A protein surface that mixes charged side chains with aromatic and greasy ones poses a chemical problem: a binder has to cover the nonpolar parts while compensating any charges it takes out of water. The target here, a cupin type-2 domain-containing protein from unclassified Nitrospirota, presents such a surface.

Target: MYRRLFNIKEILEKMPSQANRIVLFADEYTMASLWRLGPGEEIYPHQHPGSDDVWVVLKGEGEYWMEKDTSPCKLSEGMVALAPARHAHGVRNTGKESLVFVSMTAPQPADIEPVDGLANKAPKKK

Starting 84-residue minibinder: HPGETPAERKVRAQKLKLQIYGLEGKIAYLNYKLQNYMSEELREQVEELILKAEEAVADEFAEVVEMLKAMKQRLADHLAEVEQ

Co-folded model of the target and the binder:
Amino acid sequence: MYRRLFNIKEILEKMPSQANRIVLFADEYTMASLWRLGPGEEIYPHQHPGSDDVWVVLKGEGEYWMEKDTSPCKLSEGMVALAPARHAHGVRNTGKESLVFVSMTAPQPADIEPVDGLANKAPKKK
Amino acid sequence: HPGETPAERKVRAQKLKLQIYGLEGKIAYLNYKLQNYMSEELREQVEELILKAEEAVADEFAEVVEMLKAMKQRLADHLAEVEQ
Repeated sequence: MYRRLFNIKEILEKMPSQANRIVLFADEYTMASLWRLGPGEEIYPHQHPGSDDVWVVLKGEGEYWMEKDTSPCKLSEGMVALAPARHAHGVRNTGKESLVFVSMTAPQPADIEPVDGLANKAPKKK
Repeated sequence: HPGETPAERKVRAQKLKLQIYGLEGKIAYLNYKLQNYMSEELREQVEELILKAEEAVADEFAEVVEMLKAMKQRLADHLAEVEQ
């Protein structure tokens, strides 16, 4: 029997505050995960050779990293980020609270490959 | 690793975490498929992941490898029962 409803608030109460990921579900086409990063924590830049990765930000803020030739962008509550297949993406929590987002990858199965040399640097003031 | 700077160590640790996240995702996908059917093809996929995880030669993968081996054993037991 497939579980089809997931209460994020309840799941977050049980997640560690350090960087971690819980898989909500996976089926033949889609995997959804809940991510939590503490302040200053990062997900190293990576790409999925055959899958899109869509992030929906539920709480907090961060710096979202894309391809080498792009500037990092602010990522915050209410935003949706799309990383199409083979496009690099990563993030640093630049806020004082948890950065929480849902990631959906499709199609399955998804592979992960690190990408070096992006603009993943320490945040700076103007 | 000898001669590694703190920054290089951080990058290596983050890349290892990416590999672990990837394997955990594949385990979740395989668990979904095993709820619906078991086959020799799925057994082969689990074996391939075990080989890839063991090539990494990293203690951080040990728990994931044990999960995969348990899954492999469940597949083997099921397939043997069907053949009787």

All structures and binding outcomes below are computed predictions rather than measurements. Each trial mutates the running best binder and is compared with it, and mutations carry forward only where stated.

## Trial 1

Problem: What do Gln14 to Ile and Gly25 to Leu do to predicted binding?

Solution: They weaken it. Leu25 reaches target Met31 and Ile112, but Ile14 cannot form glutamine's hydrogen bond to target Glu42, and binder Tyr21 loses its backbone hydrogen bond with target Arg21. Those losses may outweigh the added packing.

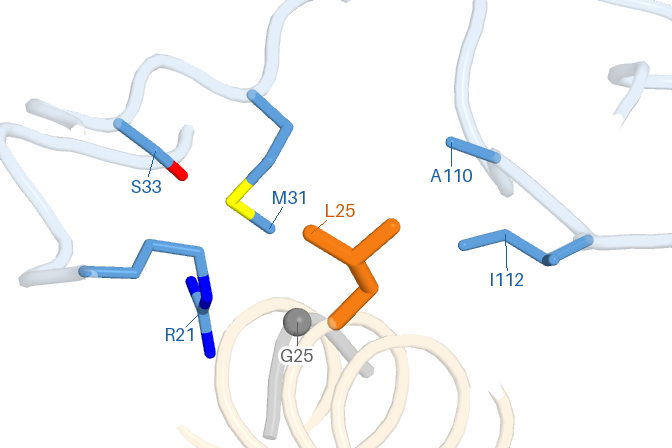
Gly25 to Leu near target Met31 and Ile112, with the old residue gray, the new orange and the target blue. Throughout, dashed lines are the polar contacts of just the one model drawn; the text counts only contacts that most of the models share.

## Trial 2

Problem: How do Gly22 to Leu and Gly25 to Ile affect the computed favourability of binding?

Solution: It is essentially unaffected. Both new side chains meet target Ile112, but binder Tyr21 again loses its backbone hydrogen bond, possibly cancelling the gain.

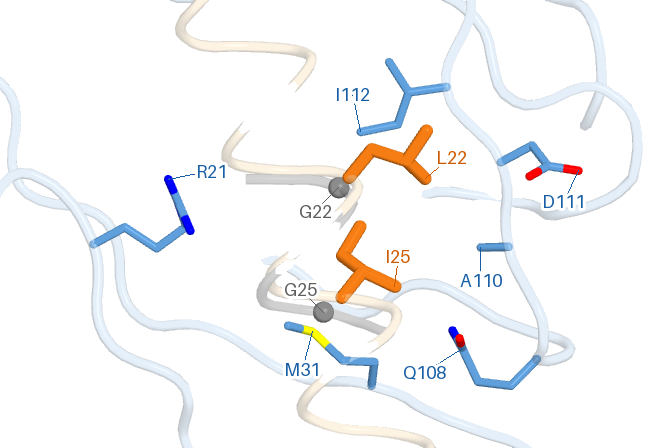
Gly22 to Leu and Gly25 to Ile near target Met31, Asp111 and Ile112.

## Trial 3

Problem: With Gln14 to His and Lys15 to Phe, is the binder predicted to become less sticky?

Solution: Yes, less sticky. The original pair hydrogen-bonds to target Glu42 and forms a salt bridge with target Asp116. Phenylalanine cannot supply that charge, though the new complex is too uncertain to interpret.

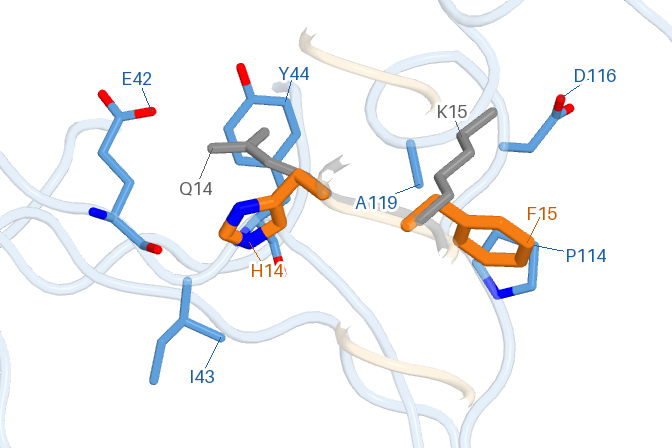
Gln14 to His and Lys15 to Phe near target Glu42, Tyr44 and Asp116.

## Trial 4

Problem: Do Asn31 to Val and Val82 to Ala improve or worsen predicted binding?

Solution: They improve it greatly, and both carry forward. Neither position consistently touches the target, so direct contacts do not explain this. Elsewhere, binder Lys33 gains a salt bridge to target Glu28, and the binder's second helix reaches target Pro16 and Ala19.

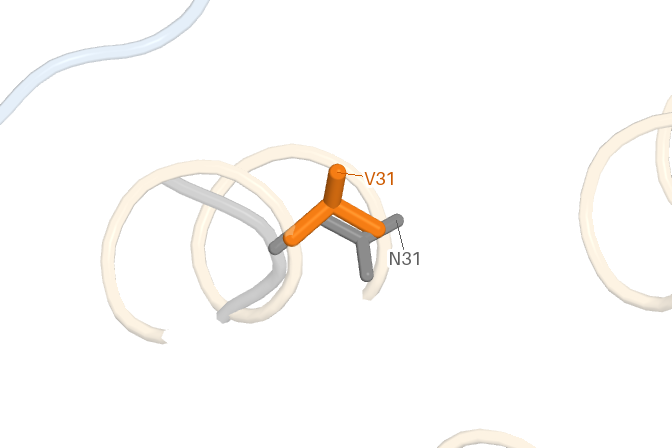
Asn31 to Val, with no target residue close enough to show.

## Trial 5

Problem: If Leu18 to Ser and Tyr21 to Gly are made, does predicted binding suffer?

Solution: Yes, severely, and the binder can no longer be placed reliably. Leu18 normally nestles among target Tyr44, His46, Ile112 and Pro114, while Tyr21 lies against target Arg21 and Trp35. Shrinking both probably removes much of the buried surface.

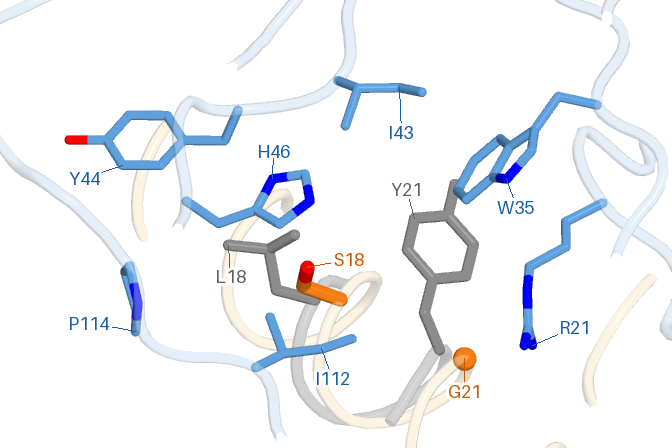
Leu18 to Ser and Tyr21 to Gly near target Trp35, Tyr44 and His46.

## Trial 6

Problem: What do Leu18 to Met and Tyr32 to Glu do to modelled binding?

Solution: They weaken it. Met18 misses target Pro114, and Glu32 leaves target Ala26, Asp27 and Glu28 for Tyr2. That acidic loop plausibly suits an aromatic ring better than another negative charge, though either mutation could be responsible.

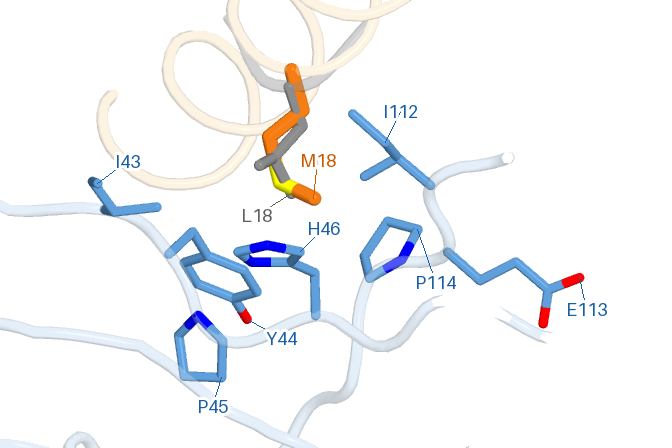
Leu18 to Met near target Tyr44, His46 and Pro114.

## Trial 7

Problem: How do Glu24 to Thr and Glu44 to Gln affect the computed favourability of binding?

Solution: It goes up, and both join the running best. Thr24 replaces a salt bridge to target Arg21 with a hydrogen bond, while Gln44, on helix 2, makes no lasting contact. A small neutral group may cost less to take out of water, but neither mutation is tested alone.

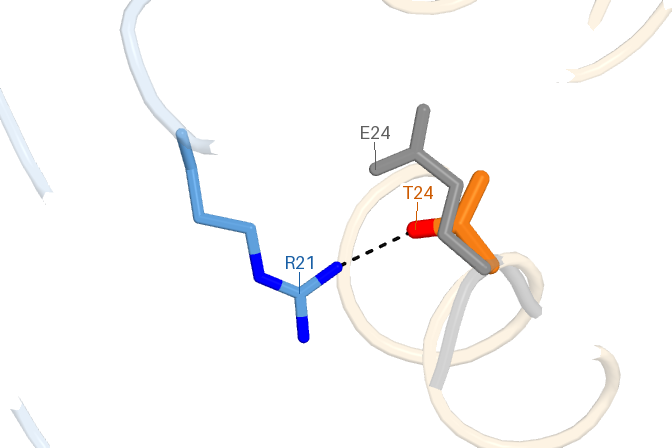
Glu24 to Thr beside target Arg21.

## Trial 8

Problem: With Ala28 to Trp and Lys33 to Asn, is the binder expected to become less sticky?

Solution: No, about equally sticky. Tryptophan touches target Val23 just as alanine does, finding no new partner despite its bulk. Asn33 gives up the salt bridge to target Glu28, which appears dispensable in this combination.

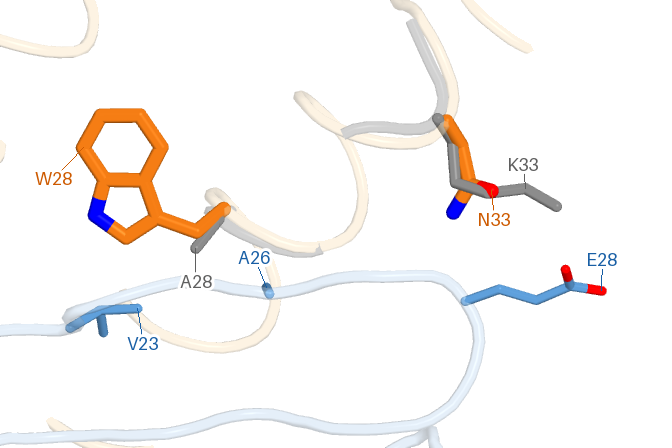
Ala28 to Trp and Lys33 to Asn near target Val23 and Glu28.

## Trial 9

Problem: Do Lys15 to His and Lys17 to Gly improve or worsen predicted binding?

Solution: They worsen it. His15 reduces the salt bridge with target Asp116 to a hydrogen bond, and Gly17 drops a hydrogen bond to target Asn20. Glycine's flexibility may also loosen helix 1.

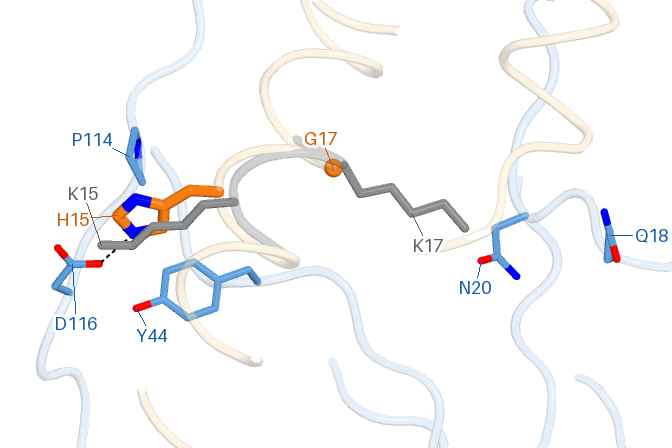
Lys15 to His and Lys17 to Gly near target Asn20 and Asp116.

## Trial 10

Problem: If Glu54 to Tyr and Met67 to Glu are made, does modelled binding suffer?

Solution: No, it holds steady. Tyr54, on helix 2, stays against target Ile22 and adds a hydrogen bond to the backbone of target Val23. Lost packing at target Asp111 and Pro109 may offset this. Glu67 has no regular target partner.

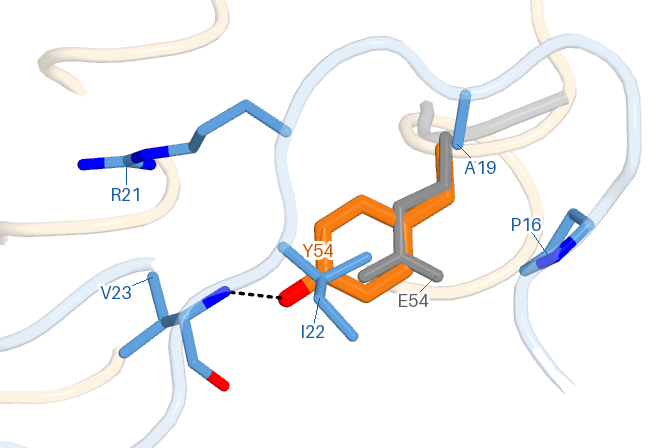
Glu54 to Tyr near target Ile22 and Val23.

## Trial 11

Problem: What do Ala13 to Leu, Met67 to Glu and Lys72 to His do to predicted binding?

Solution: They strengthen it, and all three carry forward. None makes a stable target contact, and the only addition is binder Tyr29 meeting target Glu28. An effect on the binder's fold is possible, but the contacts leave the cause open.

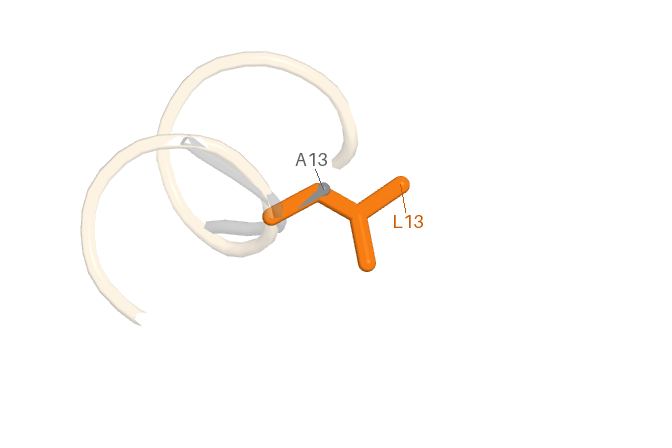
Ala13 to Leu, with no target residue close enough to show.

## Trial 12

Problem: How do Val11 to Phe and Gly25 to Leu affect the computed favourability of binding?

Solution: It drops sharply. Phe11 extends to target Lys121, Ala122 and Pro123, and Leu25 meets target Met31, but salt bridges to target Asp111 and Glu28 disappear. The extra bulk may shift helix 1 away from those partners.

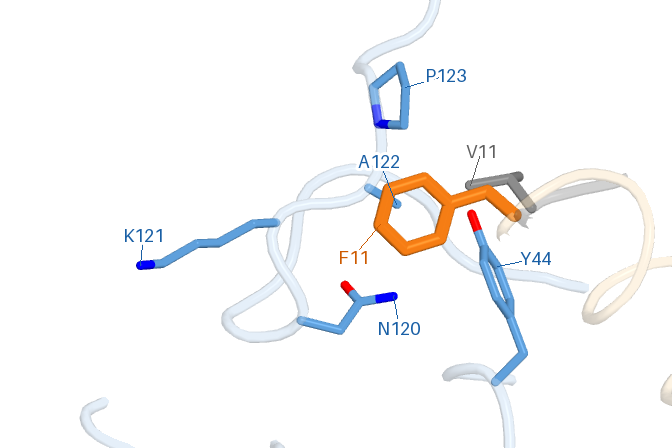
Val11 to Phe near target Tyr44, Lys121 and Pro123.

## Trial 13

Problem: With Lys33 to Gly and Glu54 to Ala, is the binder predicted to become less sticky?

Solution: Yes, less sticky. The salt bridge to target Glu28 and the packing against target Ile22 both go. Since trial 8 tolerates losing that bridge, the shortened residue 54 or a glycine within the helix seems the likelier cause.

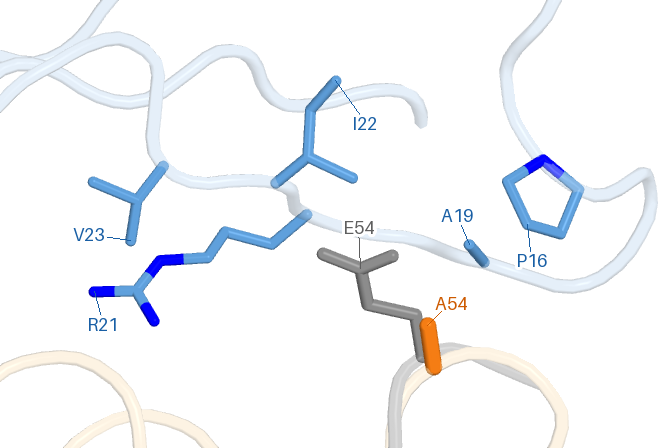
Glu54 to Ala near target Ala19 and Ile22.

## Trial 14

Problem: Do Val11 to Ile and Leu18 to Tyr improve or worsen modelled binding?

Solution: They worsen it greatly. Tyr18 hydrogen-bonds to the backbone of target Tyr44 but loses target Ile112. Binder Ile11 and Lys15 come off that tyrosine, and binder Gln14 loses its hydrogen bond, suggesting crowding.

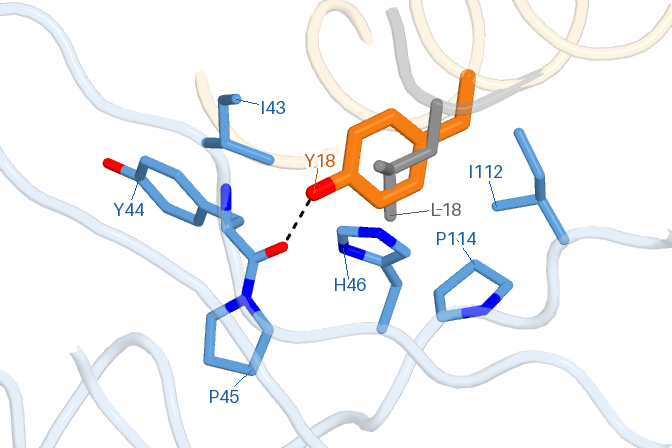
Leu18 to Tyr near target Tyr44, His46 and Ile112.

## Trial 15

Problem: If Lys15 to Glu and Glu54 to Asp are made, does predicted binding suffer?

Solution: Yes, it suffers. Both positions keep their packing partners, but Glu15 puts a negative charge beside target Asp116, probably turning attraction into repulsion. The hydrogen bond from binder Gln14 to target Glu42 also goes.

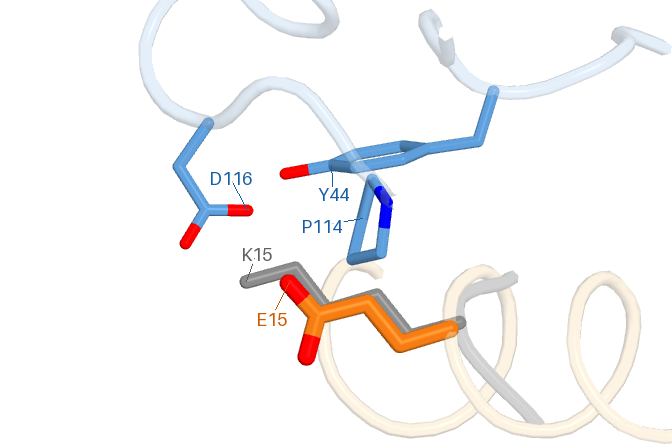
Lys15 to Glu near target Tyr44, Pro114 and Asp116.

## Trial 16

Problem: What do Glu55 to Ala and His78 to Phe do to predicted binding?

Solution: Nothing notable. Ala55 still rests on target Pro16 and adds a backbone hydrogen bond with target Gln18, so glutamate's charge seems unnecessary here. Position 78, on helix 3, stays outside the interface.

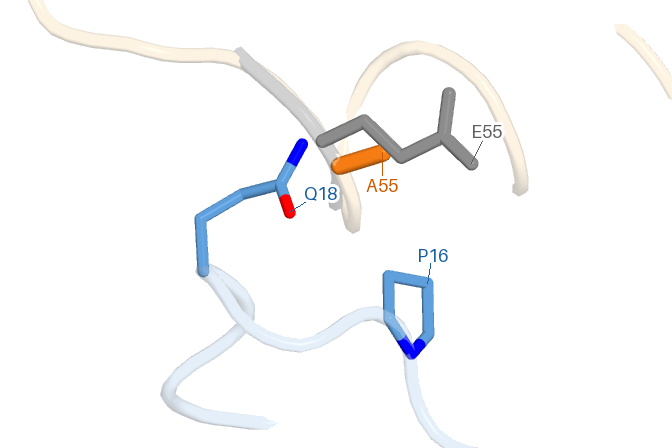
Glu55 to Ala near target Pro16 and Gln18.

## Trial 17

Problem: How do Lys15 to Gln, Lys17 to Arg and Glu54 to Phe affect the computed favourability of binding?

Solution: It falls steeply. Gln15 offers target Asp116 a hydrogen bond without a charge, and Arg17 only grazes target Asn20. Phe54 reaches target Pro16 as binder Glu55 loses it. The missing salt bridge probably contributes, though any of the three could matter.

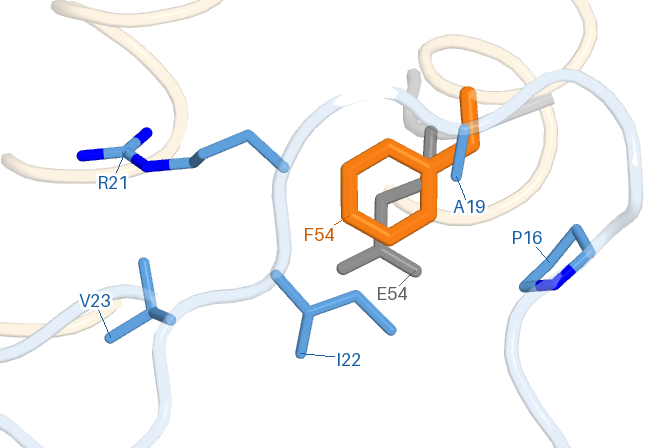
Glu54 to Phe near target Pro16 and Ile22.

## Trial 18

Problem: With Lys15 to Arg and Lys17 to Gln, is the binder expected to become less sticky?

Solution: No, about equally sticky. Arg15 preserves the salt bridge to target Asp116 and the packing against target Tyr44 and Pro114. Gln17 loses the hydrogen bond to target Asn20, which suggests that the charge at 15 is the more important loss in trials 9 and 17.

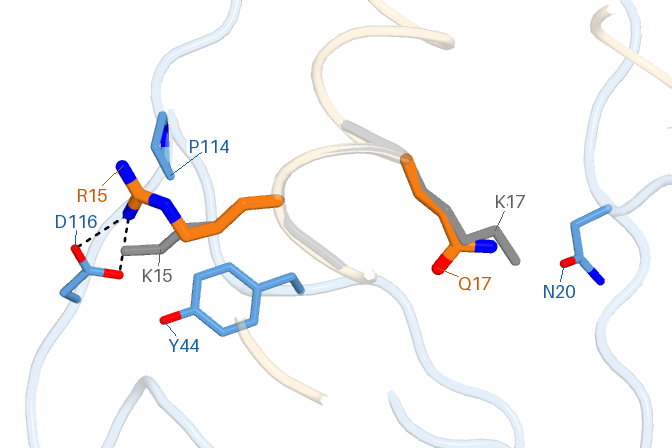
Lys15 to Arg and Lys17 to Gln near target Asn20 and Asp116.

## Trial 19

Problem: Do Leu18 to Phe, Tyr32 to Asp and Glu54 to Asp improve or worsen predicted binding?

Solution: They worsen it greatly. Phe18 adds contact with target Ile43 and Asp54 retains target Ile22, but binder Gln14 loses its hydrogen bond and Asp32 sits against target Asp27. Crowding and charge repulsion are both plausible.

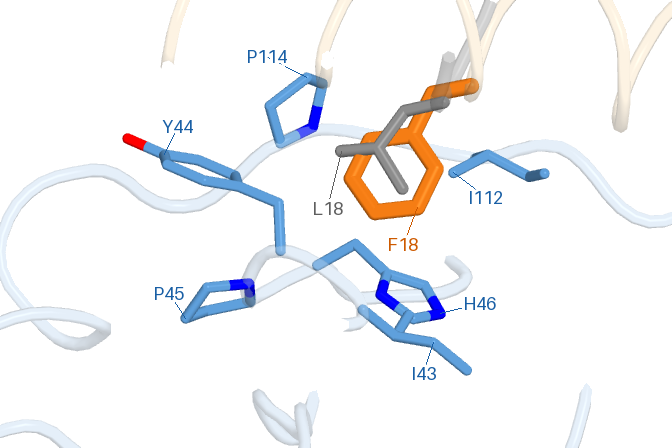
Leu18 to Phe near target Ile43, Tyr44 and His46.

## What this target wants

The best design comes from trial 11 and is predicted to bind far better than the start. It combines Ala13 to Leu, Glu24 to Thr, Asn31 to Val, Glu44 to Gln, Met67 to Glu, Lys72 to His and Val82 to Ala.

Final sequence: HPGETPAERKVRLQKLKLQIYGLTGKIAYLVYKLQNYMSEELRQQVEELILKAEEAVADEFAEVVEELKAMHQRLADHLAEAEQ

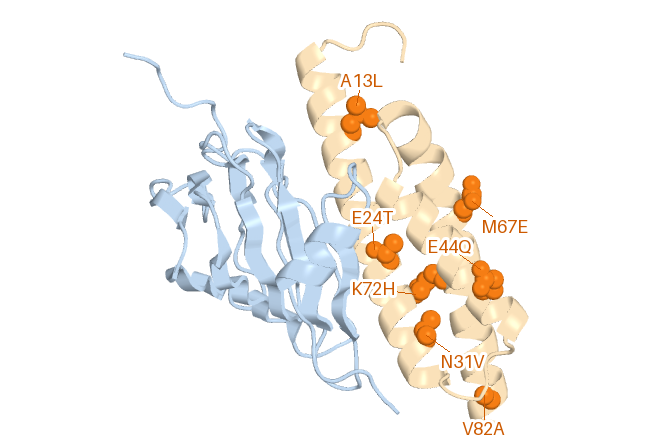
The final complex, with the target pale blue, the binder pale orange and the mutated side chains as orange spheres.

The predictions favor an interface carried by binder helix 1, with leucine at 18 against target Tyr44 and His46, and tyrosines at 21 and 32 against target Trp35 and the acidic loop, respectively. Around these, they favor lysine or arginine at 15 for target Asp116, glutamine at 14 for target Glu42, and threonine at 24 for target Arg21. Binder lysines 10, 26 and 33 add salt bridges, while position 54 appears to need enough length to reach target Ile22.

The predictions disfavor combinations that replace binder Leu18, remove the positive charge at 15, put an acid at 32 or introduce glycine into helix 1. Extra bulk facing the target brings no predicted gain in these trials. Six of the seven retained mutations have no lasting target contact, so positions away from the interface also deserve attention.